# Mutating a minibinder against a mycobacterial protein

The target is the alanine, arginine and proline rich protein from Mycobacteriaceae.

Target sequence: MAFADAALRRVLEVIDRRRPVTQLRPLITPALTDTVLGLSRVPQSAAARLRRVRLRMVDGDDGPAAEVFGTYTRGPRVRAIAARITQEGERWRIVALEIG

Starting binder sequence: NKKKKKKKKKKKLKEQAKALFIFLRGLFFMLEDLYEKIVKGKISEEEAKREEKEIMDMLKDFKIIISDFLKELKKFLQ

Predicted complex (target, then binder):
């Protein structure tokens, strides 16, 4: 749980240009880094705030994995956010990301 | 530019729907997990009340999200 919350916060902060992408890069795949940088090119109306995050463990092809689901706010709007994380050794990494 | 703007809006709605589906699936899991824990006696009354509150709070969020989503989707009927 601690990794999922921290990693999703960093994703939202990078999209908002409030955090350098270098602090996110070790937590996600290279393809997702490009996706997040693409989203950051669009100015945001308000800062995103992670609201609720839960996870469930799922069967992974290459070891432990979890499906992460939750919500974040941007001003008065509430949006869904979801991810898949996998454990590689002792480290977790986001390998799929859906930001509503 | 109407066609380009409409295509961009469709793509944004598709991404919102994907995230919303995963969120809803997570809610079903939370309900199923709570049910199993209660019937198997694996959860205290206090813990069950906390989980119930979390599920209800997430349902409130879901209502807000789906209401906004359906409002945007209905614009394609025009």
């Amino acid at each position: 749980m601690a990794f999922a919350d921290a990693a999703l916060r960093r994703v939202l902060e990078v999209i908002d240009r409030r955090r350098p992408v270098t602090q996110l890069r070790p937590l996600i795949t290279p393809a997702l880094t490009d996706t997040v940088l693409g989203l950051s090119r669009v100015p945001q109306s308000a800062a995103a705030r992670l609201r609720r995050v839960r996870l469930r463990m799922v069967d992974g092809d290459d070891g432990p994995a979890a499906e992460v689901f939750g919500t974040y706010t941007r001003g008065p709007r509430v949006r869904a956010i979801a991810a898949r994380i996998t454990q590689e050794g002792e480290r977790w990494r986001i390998v799929a990301l859906e930001i509503g | 530019n109407k066609k380009k703007k409409k295509k961009k809006k469709k793509k944004k709605l598709k991404e919102q729907a994907k995230a919303l589906f995963i969120f809803l699936r997570g809610l079903f899991f939370m309900l199923e997990d709570l049910y199993e824990k209660i019937v198997k006696g694996k959860i205290s009354e206090e813990e069950a009340k906390r989980e119930e509150k979390e599920i209800m709070d997430m349902l409130k969020d879901f209502k807000i999200i789906i209401s906004d989503f359906l409002k945007e989707l209905k614009k394609f009927l025009q």

However plausible they look, the structures and binding effects below are computed, not measured.

## 1. How does the starting binder respond to Lys12 to Asp with Phe23 to Leu?

The pair is predicted to be beneficial, and this variant becomes the best design so far. Both positions lie in the binder's first helix, where residue 12 makes no lasting target contact before or after. Leu23 keeps the phenylalanine's contacts with the target's Phe69, Gly70 and Thr71 and adds Ala80. A branched aliphatic side chain may fit this strand surface more closely than a rigid ring, although the two mutations are not tested separately.

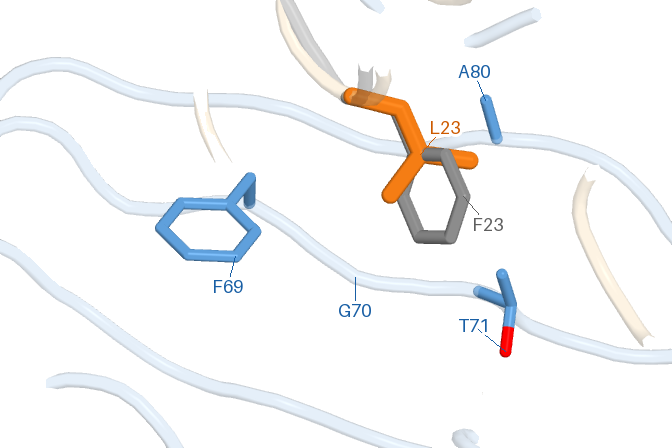
Phe23 to Leu beside the target's Phe69, Gly70, Thr71 and Ala80, with the old side chain gray, the new one orange and target residues blue. Each close-up shows one of several predicted models, with close polar atoms joined by dashes; the description keeps to bonds found in a majority of the models.

## 2. What follows from Lys18 to Arg with Leu23 to Phe?

This variant is predicted to be deleterious and is set aside. Binder Arg18 still lies against the target's Glu98 and now forms a salt bridge with it. The restored Phe23, however, keeps Gly70 and Thr71 while losing Phe69 and Ala80. That poorer fit may outweigh the new charge pair, in agreement with the first variant.

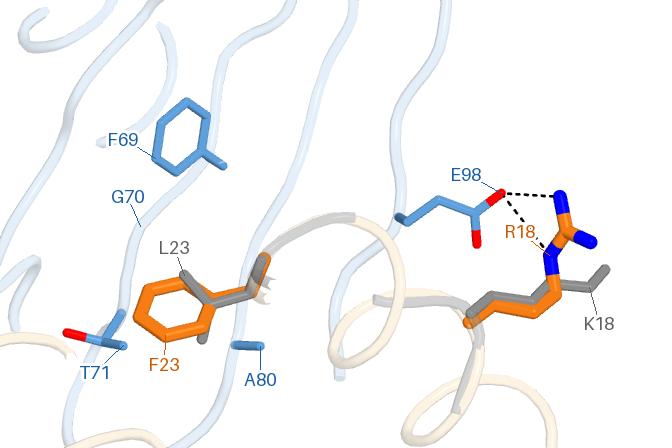
Leu23 to Phe and Lys18 to Arg, with the target's Phe69, Gly70, Thr71, Ala80 and Glu98.

## 3. What is the effect of Glu15 to Leu with Asp61 to Phe?

The predicted effect is neutral, so neither mutation is kept. Leucine removes a like-charge encounter between the binder's first helix and the target's Glu98, and only grazes Val95 and Ala96. In the second helix, Asp61 gives up salt bridges to the target's Arg51 and Arg52, a hydrogen bond to Thr71 and contact with Val78. Phe61 meets Gly100 instead, because the binder docks differently. The tie therefore does not show that the aspartate is dispensable in the original arrangement.

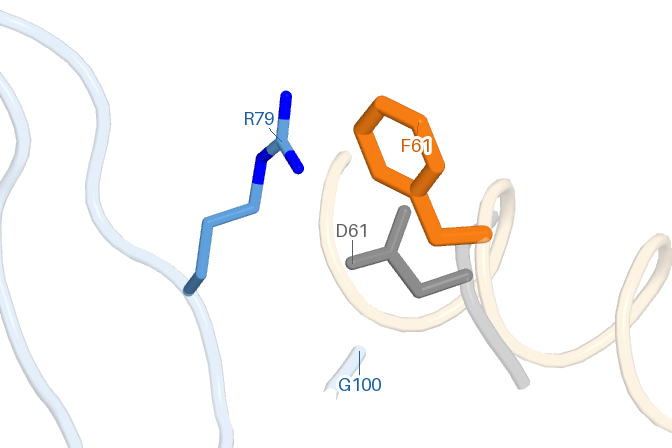
Asp61 to Phe near the target's Arg79 and Gly100, with the old binder laid onto the new pose.

## 4. How does Glu15 to Met with Asp57 to Glu fare?

It is predicted to be neutral, and the best design so far stands. Binder Met15 removes the negative charge near the target's Glu98 but only brushes that residue and Ile99. Glu57, in the second helix, preserves the aspartate's salt bridge to the target's Arg52. That arginine also gains binder Glu54 as a partner and loses its bridge to Asp61, so the charge pairs seem mostly to be reshuffled.

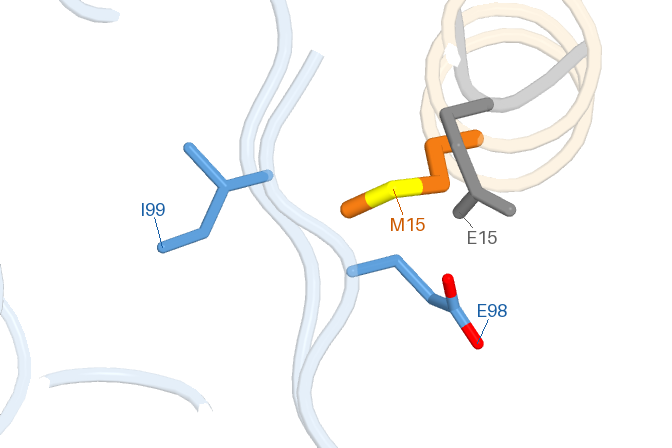
Glu15 to Met beside the target's Glu98 and Ile99.

## 5. What happens with Gln16 to Trp and Met58 to Glu?

Together they are predicted to be strongly deleterious and are dropped. Beforehand, binder Gln16 rests against the target's Gly100, and Met58, in the second helix, against Arg52 and Phe69. The variant has no reliably modelled complex, so its contacts cannot be read. A carboxylate may be costly to bury beside Phe69 even with arginine nearby, or tryptophan may be too bulky at position 16.

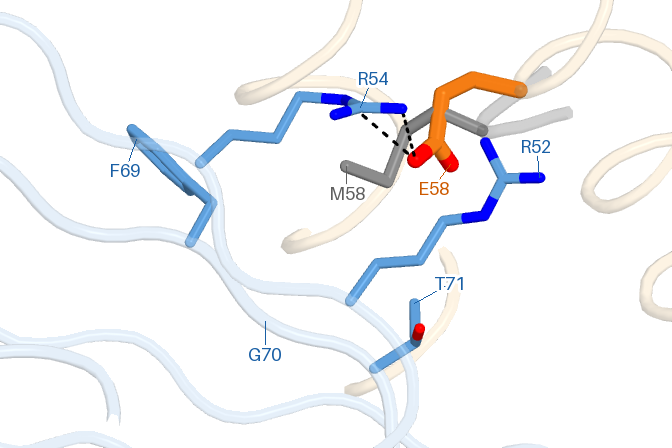
Met58 to Glu, with the target's Arg52, Arg54, Phe69, Gly70 and Thr71.

## 6. What do Glu15 to Asn and Met58 to His do?

The prediction is strongly deleterious, and the variant is discarded. Binder Asn15 only skims the target's Glu98, Ile99 and Gly100. His58 retains Arg52 but loses Phe69, while binder Leu23 loses Ala80. Since earlier variants replace Glu15 without net harm, suspicion falls on position 58, where a polar ring may be a poor substitute for nonpolar methionine.

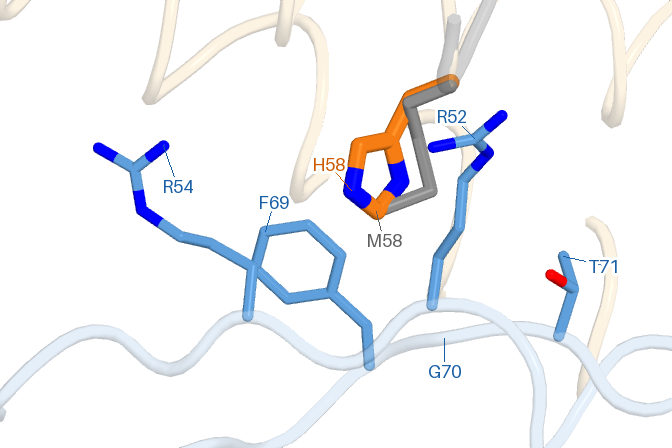
Met58 to His, with the target's Arg52, Arg54, Phe69, Gly70 and Thr71.

## 7. What comes of Met30 to Ser with Ile65 to Met?

This combination is predicted to be deleterious and is not carried forward. In the first helix, Ser30 trades methionine's packing against the target's Arg54 and Phe69 for a hydrogen bond to Arg54. In the second, Ile65 spans the target's Val78, Arg79 and Ala80, whereas Met65 reaches only Val78. The binder also shifts, and its Asp12 pairs with the target's Arg77. Either loss of nonpolar contact could explain the decline.

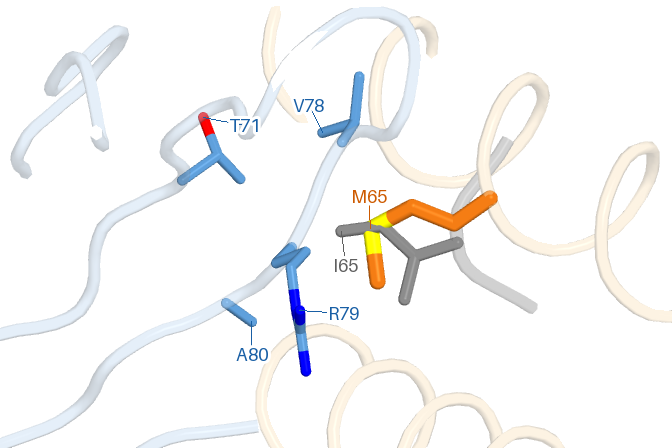
Ile65 to Met, with the target's Thr71, Val78, Arg79 and Ala80.

## 8. How do Gly26 to Leu and Glu54 to Asp affect the design?

They are predicted to be strongly deleterious, leaving the best design so far unchanged. Gly26, in the binder's first helix, scarcely meets the target's Phe69, while leucine presses against both Phe69 and Arg54. Binder residue 54, in the second helix, goes from marginal contact to salt bridges with the target's Arg52 and Arg54. Despite these additions, the binder shifts, and its Gln16 and Ala19 lose the target's Gly100 and Ala80, respectively. Leucine may be acting as a wedge where glycine allows a close approach.

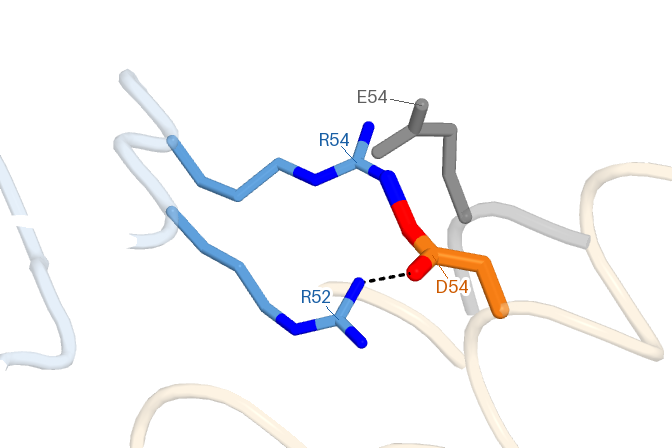
Glu54 to Asp beside the target's Arg52 and Arg54.

## 9. What results from Ile22 to Glu with Met58 to Phe?

The variant is predicted to be beneficial, and both mutations enter the best design so far. Binder Phe58 keeps methionine's contacts with the target's Arg52 and Phe69 and extends to Val53, Arg54 and Gly70. A broad nonpolar ring suits both an aromatic neighbor and the long stems of arginines. In the first helix, Glu22 keeps the target's Ala82 but loses isoleucine's contacts with the acidic Glu67 and Glu98. Phe58 is the likelier source of the gain, though no variant isolates it.

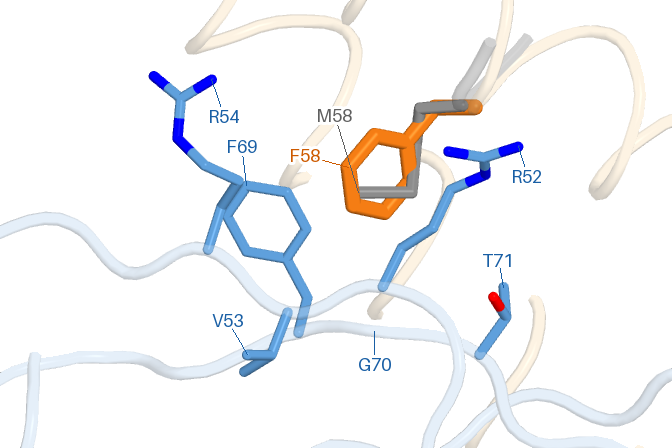
Met58 to Phe among the target's Arg52, Val53, Arg54, Phe69, Gly70 and Thr71.

## 10. What is predicted for Gly26 to Ile with Glu54 to Asp?

A strongly deleterious effect is predicted, and the pair is rejected. Binder Ile26 pushes against the target's Arg54 and Phe69, while Asp54 keeps the glutamate's salt bridge to Arg54 but not its packing. Along the first helix, Ala19, Leu23 and Met30 lose the target's Glu98, Gly70 and Phe69, respectively. Bulk at position 26 again appears to disturb its neighbors, but both such variants also carry Asp54.

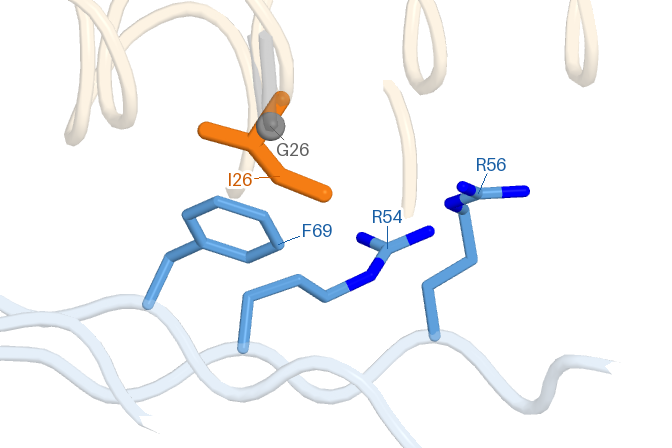
Gly26 to Ile, with the target's Arg54, Arg56 and Phe69.

## 11. How does the design respond to Leu23 to Tyr with Met30 to Ser?

The change is predicted to be neutral and is not adopted. Binder Tyr23 keeps leucine's contacts with the target's Gly70, Thr71 and Ala80 and adds Phe69, so an aromatic ring can be accommodated here. Ser30 gives up Phe69 but stays against the target's Arg54 and hydrogen bonds to it. Both mutations may be harmless, or a gain may offset a loss.

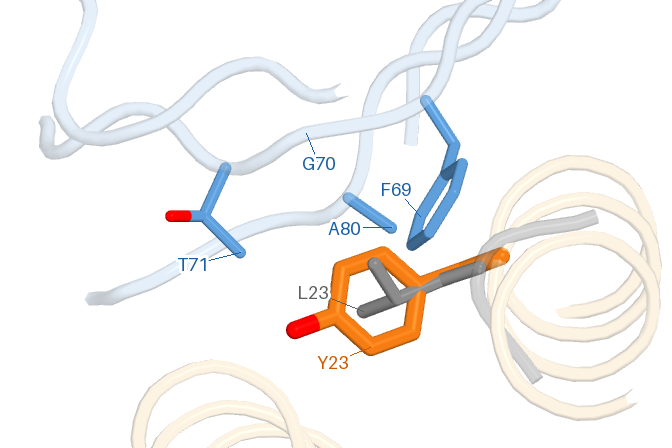
Leu23 to Tyr, with the target's Phe69, Gly70, Thr71 and Ala80.

## 12. What happens when Gly26 to Ile accompanies Ile65 to Met?

The outcome is predicted to be strongly deleterious, and neither is retained. No dependable binding arrangement emerges, so the new contacts are unknown. The binder loses both its minimal residue facing the target's Phe69 and the branched side chain spanning Val78, Arg79 and Ala80. Each mutation also appears in an earlier deleterious variant, so both may contribute.

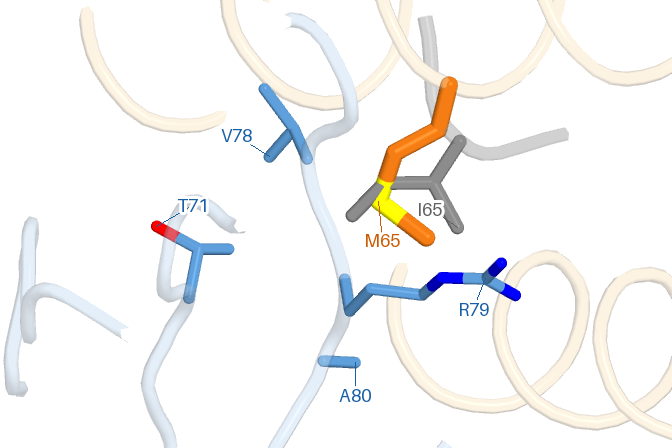
Ile65 to Met, shown with the target's Thr71, Val78, Arg79 and Ala80.

## 13. What is the effect of Met30 to Ser with Asp57 to Leu?

This pair is predicted to be neutral, so the best design so far stays. Binder Ser30 again hydrogen bonds to the target's Arg54 and releases Phe69, which binder Leu23 and Leu27 now touch. Leu57 remains against the target's Arg52 without the salt bridge. Nonpolar contact with the arginine's stem may be enough at that position.

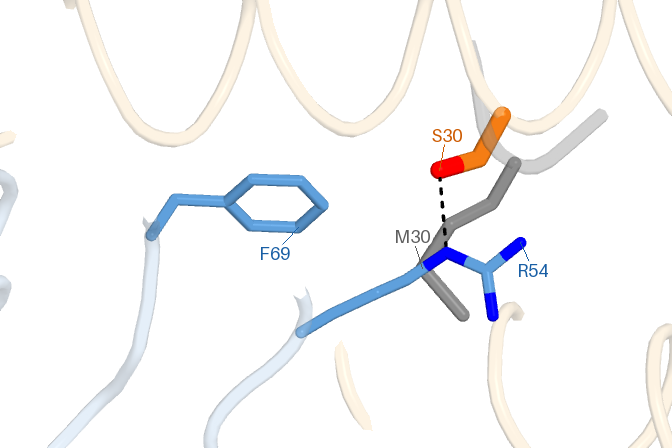
Met30 to Ser beside the target's Arg54 and Phe69.

## 14. What follows from Gln16 to Ser with Met30 to Ser?

Again the prediction is neutral, and the variant is not kept. Binder Ser16 replaces glutamine's packing against the target's Gly100 with a light touch on Gly100 and Arg79. Ser30 repeats its hydrogen bond to the target's Arg54, and binder Leu23 picks up Phe69. Serine's repeated tolerance at position 30 suggests that Ile65 to Met is the main liability in variant 7, although that variant has an earlier background.

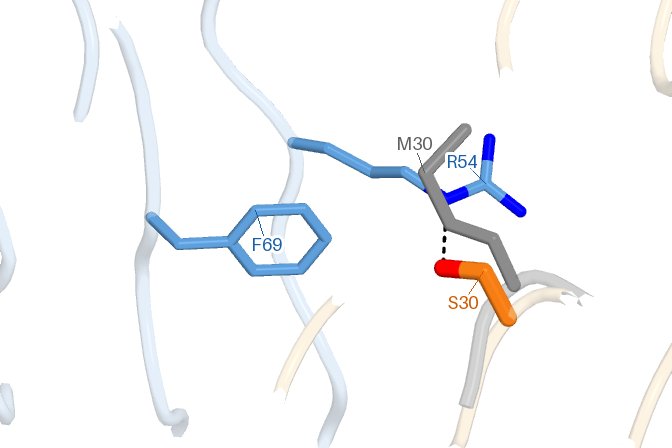
Met30 to Ser, with the target's Arg54 and Phe69.

## 15. How does Glu15 to Gly with Ala19 to Arg fare?

It is predicted to be strongly deleterious and is abandoned. Binder Gly15 has no persistent target contact. Arg19, also in the first helix, keeps alanine's contacts with the target's Ala80 and Glu98 and reaches Ile99 and Gly100, yet forms no salt bridge with Glu98. Binder Lys18 gains that bridge, but Gln16 and Leu23 lose the target's Gly100 and Gly70. Arginine may crowd a space suited to alanine, and glycine may also destabilize the helix.

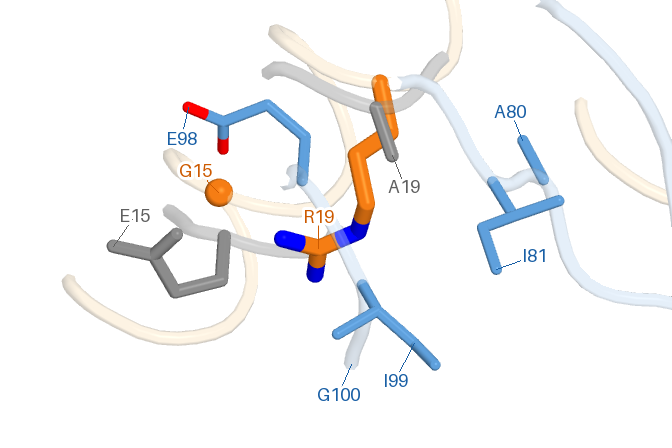
Ala19 to Arg and Glu15 to Gly, with the target's Ala80, Ile81, Glu98, Ile99 and Gly100.

## 16. What do Glu54 to Asp and Ile55 to Leu do?

Their predicted effect is neutral, and the best design so far is unchanged. The shorter binder Asp54 loses packing against the target's Arg54 but preserves the salt bridge. Its second-helix neighbor, residue 55, has no regular target contact in either form. Because aspartate is tolerated here, the enlarged residue 26 is the probable cause of the decline in variants 8 and 10.

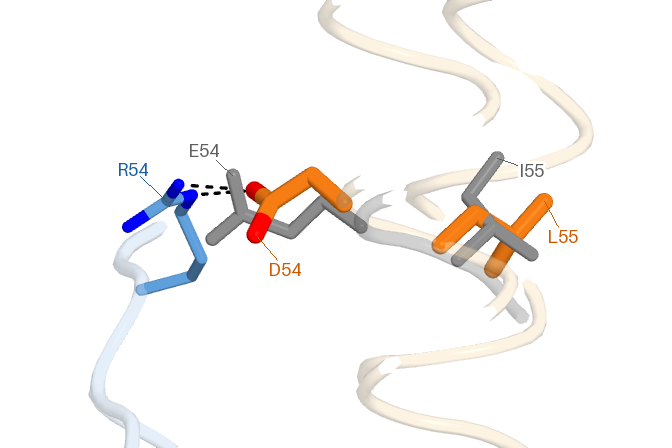
Glu54 to Asp and Ile55 to Leu, with the target's Arg54.

## 17. What comes of Leu23 to Asp with Phe29 to Ala?

These mutations are predicted to be strongly deleterious and are left behind. The complex can no longer be modelled with confidence. Aspartate puts a charge where binder Leu23 covers the target's uncharged Gly70, Thr71 and Ala80, and alanine removes the first-helix ring lying against the target's Arg56. Either burying the charge or losing the ring could be responsible.

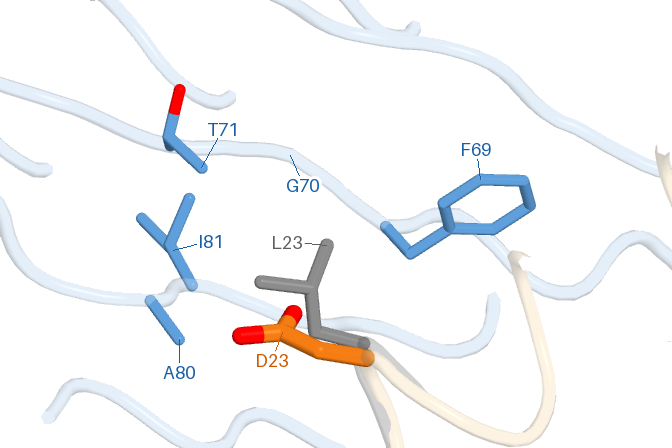
Leu23 to Asp with the target's Phe69, Gly70, Thr71, Ala80 and Ile81, the variant laid onto the earlier design's pose.

## 18. What results from Ala19 to Arg with Phe29 to Gln?

The variant is predicted to be strongly deleterious and is not taken up. Binder Arg19 touches the target's Glu98 and Ile99 but loses Ala80, and binder Gln16, Lys18 and Glu22 lose their contacts with Gly100, Glu98 and Ala82. Gln29 still meets the target's Arg56, which gains a salt bridge from binder Asp33, while binder Lys37 comes unfavorably close to the target's Arg54. The disruption around position 19 again suggests crowding, though losing the aromatic ring may also matter.

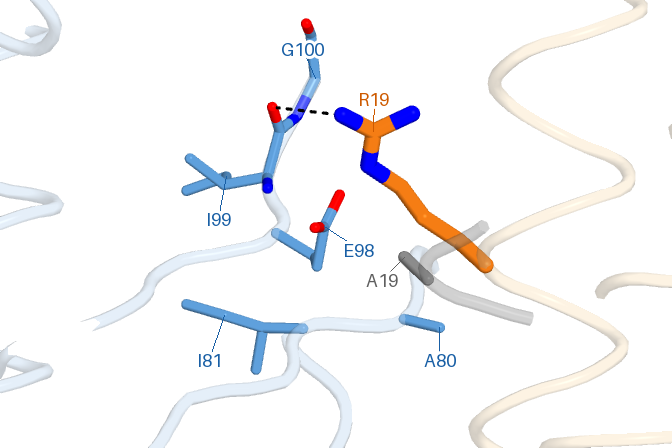
Ala19 to Arg, with the target's Ala80, Ile81, Glu98, Ile99 and Gly100.

## What the predictions favor

The best design overall is variant 9, carrying Lys12 to Asp, Ile22 to Glu, Phe23 to Leu and Met58 to Phe. It is predicted to bind much better than the starting design, with a confidently modelled interface.

Final binder sequence: NKKKKKKKKKKDLKEQAKALFELLRGLFFMLEDLYEKIVKGKISEEEAKREEKEIMDFLKDFKIIISDFLKELKKFLQ

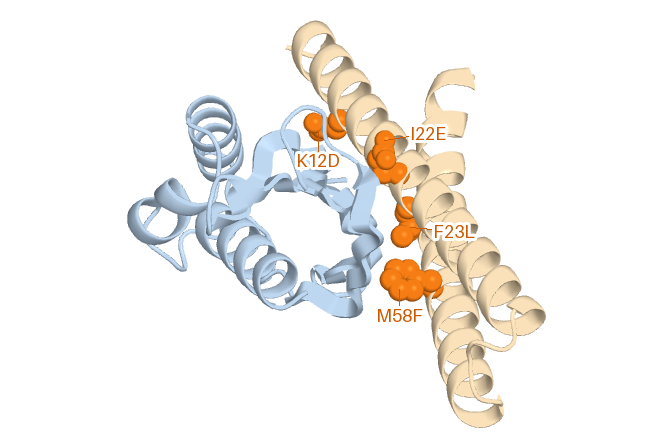
The final complex, with the target pale blue, the binder pale orange and side chains that differ from the start as orange spheres.

The predictions favor two helices that lay nonpolar side chains across the target's strands. At binder position 58 they prefer phenylalanine, reaching the target's Phe69, Arg52 and Arg54. Position 23 suits leucine, or possibly tyrosine, over the target's Gly70, Thr71 and Ala80, and position 65 suits isoleucine along Val78 to Ala80. Binder Gly26 and Ala19 appear to need to stay small. Phe29 is worth keeping against the target's Arg56, although its replacements always come with other suspect mutations.

Acidic binder residues at 51, 54, 57 and 61 complement the target's Arg51, Arg52 and Arg54, and binder Arg25 pairs with the target's Glu67. Some of the binder's interface is forgiving: position 54 accepts aspartate, 57 accepts glutamate or leucine, 16 and 30 accept serine, and 15 accepts methionine.

The predictions argue against bulk at binder positions 19 and 26, glutamate or histidine at 58, aspartate at 23 and methionine at 65. Because every variant pairs two mutations, these preferences are inferences, but added contacts and salt bridges repeatedly fail to help when the surrounding fit is disturbed.